User: What is the target, and where does the binder sit?

Expert: It is GreA from Sphingobacteriaceae, a transcription elongation factor that helps rescue backtracked RNA polymerase. The site spans strands, helices and loops, mixing nonpolar side chains with exposed backbone. Every structure and binding outcome here comes from prediction rather than measurement.

User: Here is the target: MVKDQIVIGSKEYQLLEKHLKASNMSKFNNEKLEKELKNAKVVEASELPAKAIVLNSKVEIEETVSGRKFNFQVVLPNEANIKESKISLYTPMGAAVLGYMEGSFVEWEMPNGVQKFKINKVEQPEA

And the starting minibinder: SKKEKNKEKFRKTLEELYEQLKKLKKLLKEKGISKEELLEILYGVENDIMFLKFMIDDKEDEKDFEELLEIFEEVKKEVENQ

Folding the sequences together gives this model.
């Protein structure tokens, strides 16, 4: 599959860039994030596609091999709350989905290896 | 069976997360470990706990998950207060 260019707001871009510089993530995840940020289309918040994952988006993803579905909201670290299914954008999963669109596929390295996910549904926060 | 395999995966993941939390607690006591390094490990544990949440199949799993989560929240507070 041809690699998708992520479309991301300047706020989210800056947060992920800071994470990339400070992080000790896996080689796969580091190289993926670095490449995605280098090729990203950075836009103002008003220009973001309605189905793009932004900070505070509620997202359903599906692991393509197992069909297992995960529902969560991507938030700032200080707002993370596992009981409410709110994960930090700095987790592997949070970082992996930011800037992707509903219907896209994303790969990220998990403890069990590289996993492929389909982004089933995106609900952006209200303005 | 599929249900038995899911239960086994839940147990294995739960045990691995307890080991990760034990290691993180040890690192909190060591000198020379930066807050940034501790946070990176914490984000990985948070990620895996979220995966574990979606593997909960019955009340036994839910109880075990909540016990793990309480420990995670204690460790998280210690890391954030570094």
């Amino acid at each position: 599959m041809v690699k998708d260019q992520i479309v991301i707001g300047s706020k989210e871009y800056q947060l992920l860039e800071k994470h990339l510089k400070a992080s000790n993530m896996s080689k796969f995840n580091n190289e993926k994030l670095e490449k995605e940020l280098k090729n990203a289309k950075v836009v103002e918040a008003s220009e973001l596609p309605a189905k793009a994952i932004v900070l505070n988006s509620k997202v359903e993803i599906e692991e393509t091999v197992s069909g297992r579905k995960f529902n969560f909201q991507v938030v700032l670290p200080n707002e993370a709350n596992i009981k409410e299914s709110k994960i930090s954008l700095y987790t592997p999963m949070g970082a992996a989905v930011l800037g992707y669109m509903e219907g896209s596929f994303v790969e990220w390295e998990m403890p069990n290896g590289v996993q492929k996910f389909k982004i089933n549904k995106v609900e952006q926060p209200e303005a | 069976s599929k249900k038995e395999k899911n239960k086994e995966k839940f147990r294995k993941t739960l045990e691995e997360l307890y080991e990760q939390l034990k290691k993180l607690k040890k690192l909190l006591k060591e000198k020379g470990i930066s807050k940034e390094e501790l946070l990176e490990i914490l984000y990985g544990v948070e990620n895996d706990i979220m995966f574990l949440k979606f593997m909960i199949d019955d009340k036994e799993d839910e109880k075990d998950f909540e016990e793990l989560l309480e420990i995670f929240e204690e460790v998280k507070k210690e890391v954030e207060n570094q």

How do they meet?

Expert: Mostly through the binder's second helix, which runs past target F70, I82, T91 and M93. Its third helix adds contacts around target I82 and K83. This design is the running best until a candidate beats it.

User: What does the first candidate, E40T+N47W, do?

Expert: Computed binding goes down. On helix 2, T40 rests against target S23 and N24 as the glutamate does. W47 reaches target F72, I87 and M110 but gives up asparagine's hydrogen bond to the M93 backbone. The added nonpolar contact may not repay that loss, though neither substitution is tested alone.

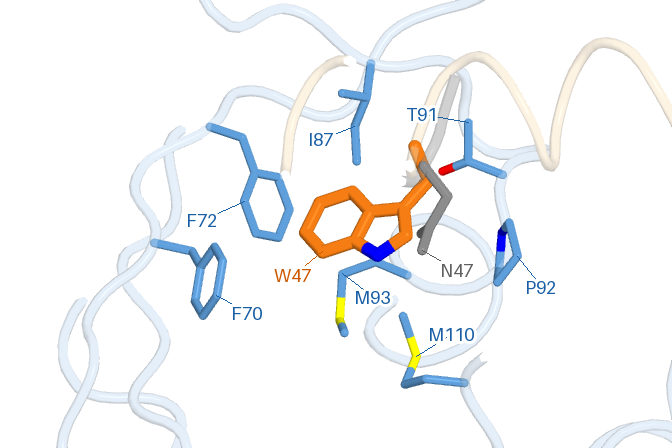
Binder N47W, old side chain gray and new orange, with target residues including T91, P92 and M93 in blue. Each close-up shows one of several predicted models, with close polar atoms joined by dashes; a bond that most other predictions lack is treated as absent in the text.

User: And E40Q+M50R, on the same helix?

Expert: That candidate is far inferior by the score, and has no reliable placement. M50 normally nestles against target I82, S85 and I87. A charge may be unwelcome between those isoleucines, but E40Q could contribute too.

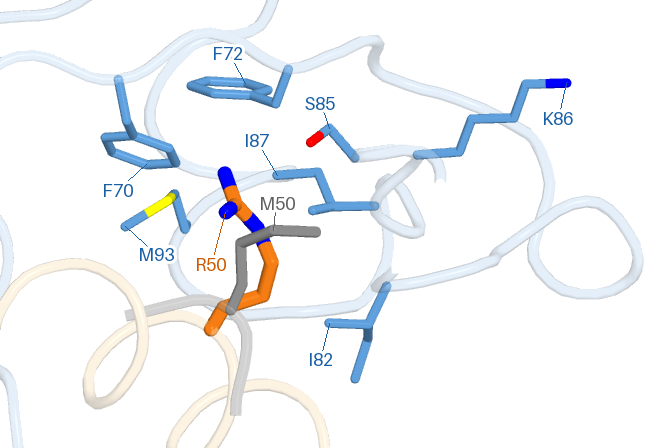
Binder M50R with target I82, S85 and I87.

User: What about F54I, near that helix's end?

Expert: It lowers computed binding. Phenylalanine lies against target F70 and N71; isoleucine keeps F70 and makes a backbone hydrogen bond to R68. Other contacts come and go, with binder K53 losing its bond to target K83. A side chain branched close to the backbone may fit poorly here.

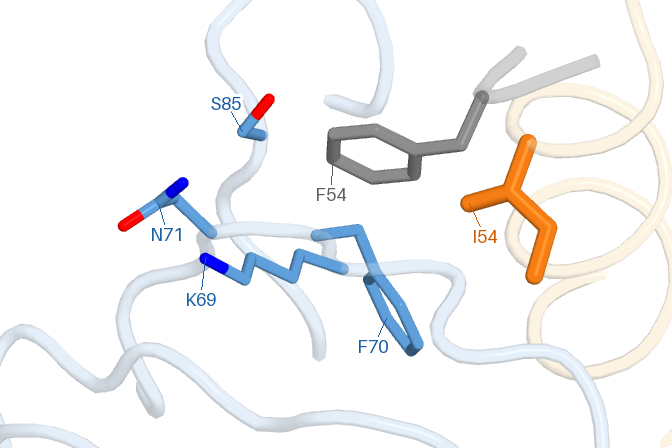
Binder F54I beside target F70 and N71.

User: How does E46I fare, in mid-helix?

Expert: Computed binding drops sharply. Glutamate sits against target I82 and T91 and hydrogen-bonds to the S88 backbone. An isoleucine side chain cannot make that bond, a plausible cause, although the complex is too uncertain to inspect.

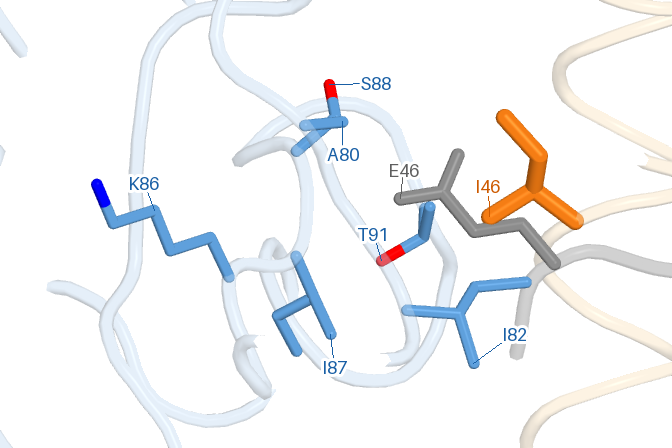
Binder E46I with target I82, S88 and T91.

User: What comes of N47R+F51L?

Expert: The pair is far inferior by the score, with no trustworthy binding geometry. In the running best, these helix 2 residues work side by side: N47 bonds to the target's M93 backbone, and F51 covers target F70, M93, M110 and F117. Arginine may be too long for its place, or leucine too small for that nonpolar patch.

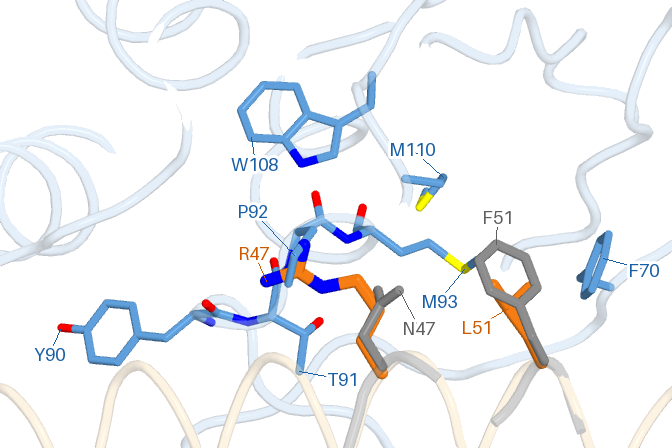
Binder N47R+F51L, laid onto the earlier design's pose, with target F70, T91, M93 and M110.

User: What happens with K53I?

Expert: It is much inferior by the score. This helix 2 lysine hydrogen-bonds to target S85 and the backbones of I82 and K83, while isoleucine only grazes F70. Binder E46 also loses its bond to target S88, suggesting that the lysine helps hold the helix in place.

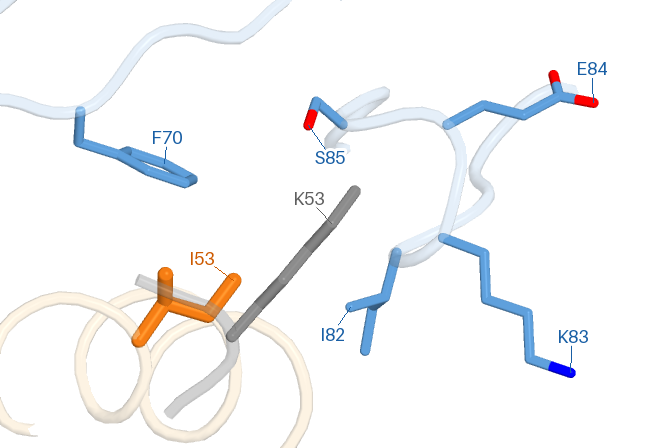
Binder K53I with target F70, I82, K83 and S85.

User: Back at position 46, what does E46L give?

Expert: A large fall in computed binding, and no dependable placement. Leucine suits helices better than isoleucine does, so their shared result points toward the loss of glutamate's polar tip, which bonds to the target's S88 backbone.

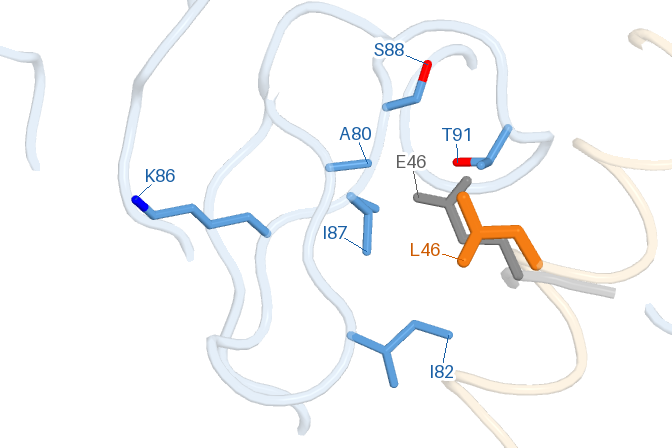
Binder E46L with target I82, S88 and T91.

User: And Y43M+L69E?

Expert: Computed binding goes down steeply. On helix 2, methionine keeps tyrosine's contacts with target Y90 and T91. On helix 3, leucine presses against target I82 and K83, which glutamate hardly reaches. Binder E46 and K53 also lose their bonds to target S88 and S85. Removing nonpolar cover from I82 may unsettle this region, but the two substitutions cannot be separated.

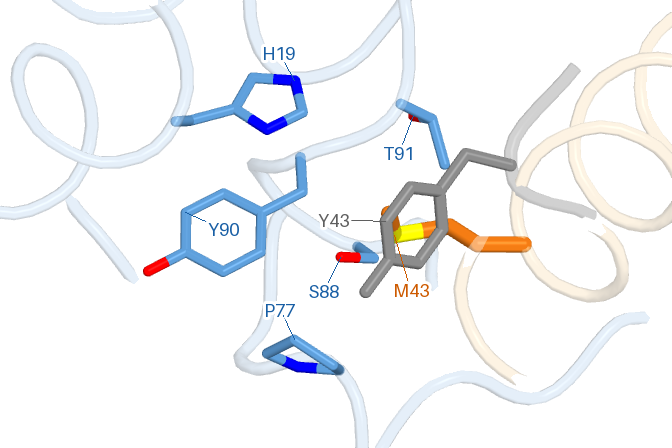
Binder Y43M with target Y90 and T91.

User: How about F65Y+K76R, both on helix 3?

Expert: This candidate is inferior by the score. Either ring at 65 merely brushes target I82. Arginine gives up lysine's hydrogen bond to the target's A80 backbone and finds no lasting partner, while binder D48 loses touch with target P111. Which change matters is unclear.

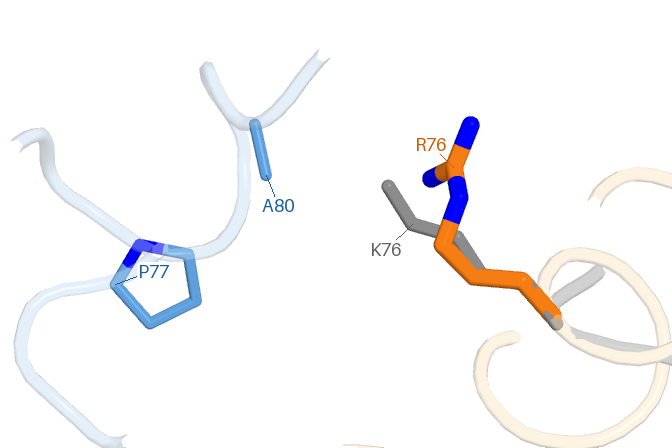
Binder K76R near target P77 and A80.

User: What does E46Q do?

Expert: It sends computed binding far down. Glutamine still touches target I82, but the T91 contact and S88 backbone bond disappear, and binder Y43 also leaves T91. Since the shape hardly changes, the position probably needs the charged carboxylate, a strong acceptor for a backbone NH.

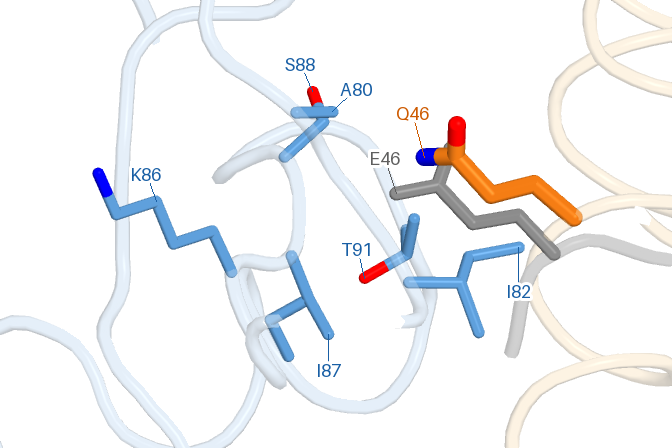
Binder E46Q with target I82, S88 and T91.

User: And F51Y?

Expert: Computed binding goes up, and this candidate becomes the running best. The ring stays against target F70 and M110, trades M93 and F117 for P111, and gains a hydrogen bond to N112. Tyrosine plausibly suits a nonpolar patch with a polar rim that its hydroxyl can reach. Binder E40 also picks up target A22 and a bond to the N24 backbone.

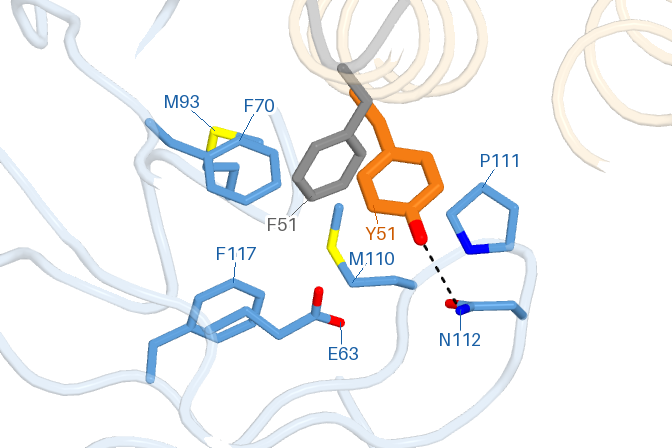
Binder F51Y with target F70, M110, P111 and N112.

User: What does adding I49T+K76E do?

Expert: The result is superior by the score, so both join F51Y in the running best. On helix 2, threonine leans on target I82 as isoleucine does. On helix 3, glutamate loses lysine's bond to target A80 and only skims it. These contacts do not explain the gain, and neither substitution can be credited alone.

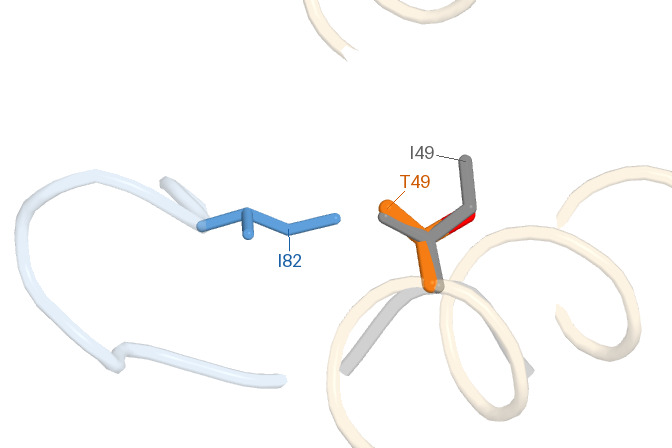
Binder I49T beside target I82.

User: How does E40S+F54R compare?

Expert: It is far inferior by the score. In the running best, E40 hydrogen-bonds to target H19 and the N24 backbone and touches A22 and S23; the shorter serine reaches only N24. R54 lies along target R68 and F70 and bonds to the K69 backbone, but binder D57 loses its salt bridge to R68, and binder K53 its bond to K83. Lost reach at 40 and a positive charge beside target R68 could both cost something.

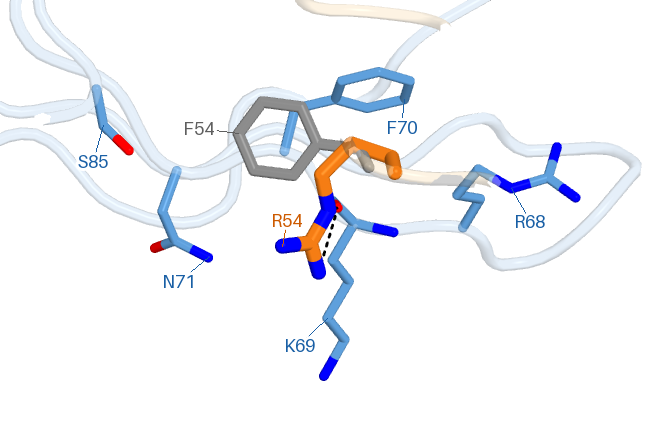
Binder F54R with target R68, K69 and F70.

User: What about D57N, in the loop after helix 2?

Expert: Computed binding is about level, and the running best stays. Aspartate's salt bridge to target R68 goes, and asparagine forms no persistent contact. That charge pair seems to add little, as is common for salt bridges exposed to water.

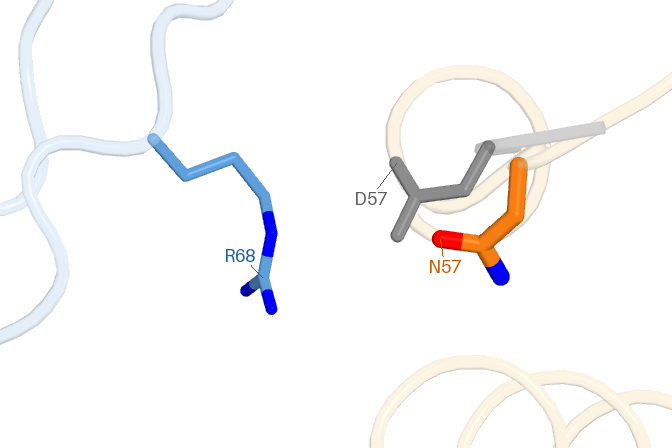
Binder D57N near target R68.

User: And F54M?

Expert: It is roughly equal by the score, so F54 is kept. Methionine retains the backbone bond to target R68 and the F70 contact, and exchanges N71 for M93, while binder Y51 loses touch with F70. A flexible, unbranched nonpolar chain apparently can stand in for the ring.

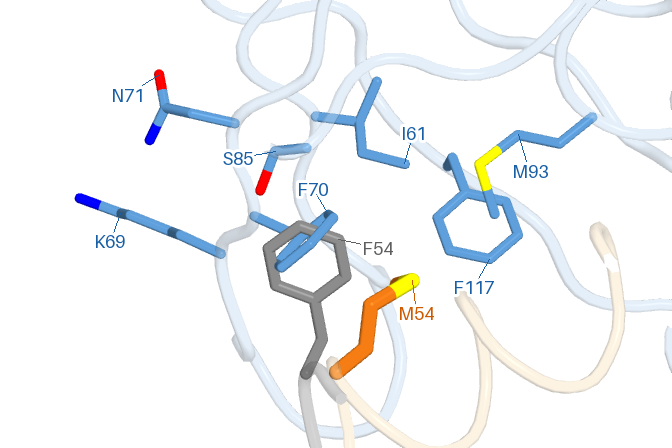
Binder F54M with target F70, N71 and M93.

User: What is the outcome for E46Y+M50Y?

Expert: Computed binding falls a long way, and the binder's position becomes uncertain. The candidate removes both the carboxylate that bonds to target S88 and the methionine lying against I82, S85 and I87. Two bulky rings may also crowd the site, although losing E46 could be enough.

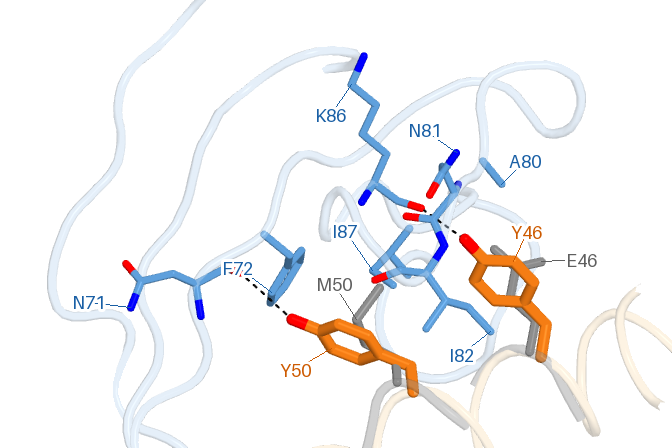
Binder E46Y+M50Y with target I82, K86 and I87.

User: And for D48Y+E73P?

Expert: By the score it is far inferior. On helix 2, tyrosine touches target P111 as aspartate does. Proline removes E73's salt bridge to target K83 and, lacking a backbone NH, may distort helix 3. Farther off, binder E40 shifts from target H19 and A22 toward N24, and binder Y43 leaves target P77. Proline is a plausible cause, but it is not tested alone.

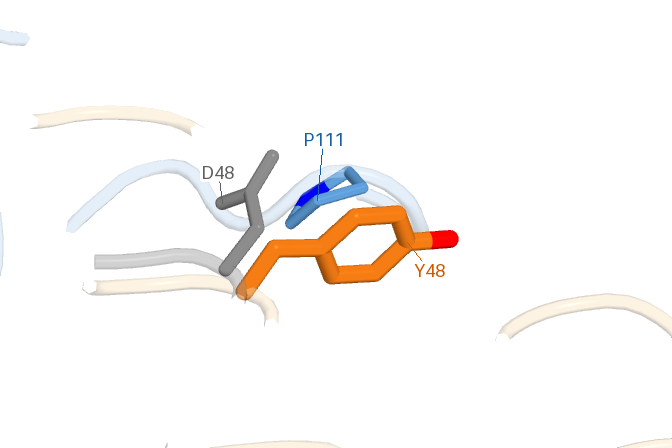
Binder D48Y beside target P111.

User: Which design is best overall?

Expert: The one carrying I49T+F51Y+K76E. It is far superior to the start by the score, and its interface is predicted with confidence. Its sequence is: SKKEKNKEKFRKTLEELYEQLKKLKKLLKEKGISKEELLEILYGVENDTMYLKFMIDDKEDEKDFEELLEIFEEVEKEVENQ

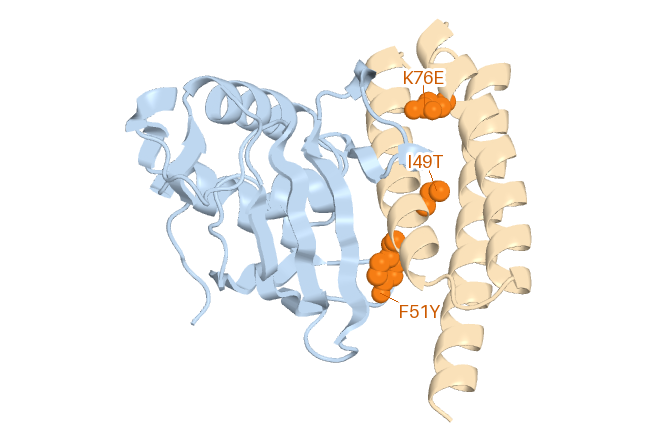
The final complex, target pale blue and binder pale orange, with the I49T, F51Y and K76E side chains as orange spheres.

User: So what does this target want from a binder?

Expert: The predictions favor a helix that offers polar side chains to the target's exposed backbone. The clearest cases are glutamate at binder 46, for target S88, and lysine at 53, for target I82, K83 and the nearby S85. Asparagine at 47 appears to do likewise for target M93, though it is only changed in pairs.

Around these, they favor tyrosine at 51, covering target F70 and M110 while bonding to N112, and phenylalanine or methionine at 54. Paired substitutions suggest, less firmly, keeping binder M50 and L69 nonpolar against target I82, keeping E40 to reach target H19, and taking T49 together with E76. The salt bridge from binder D57 looks dispensable.

They disfavor replacing E46, even with glutamine, and putting isoleucine at 53 or 54. Bulky residues at 47, arginine at 50 or 54, and proline within helix 3 are probably best avoided too.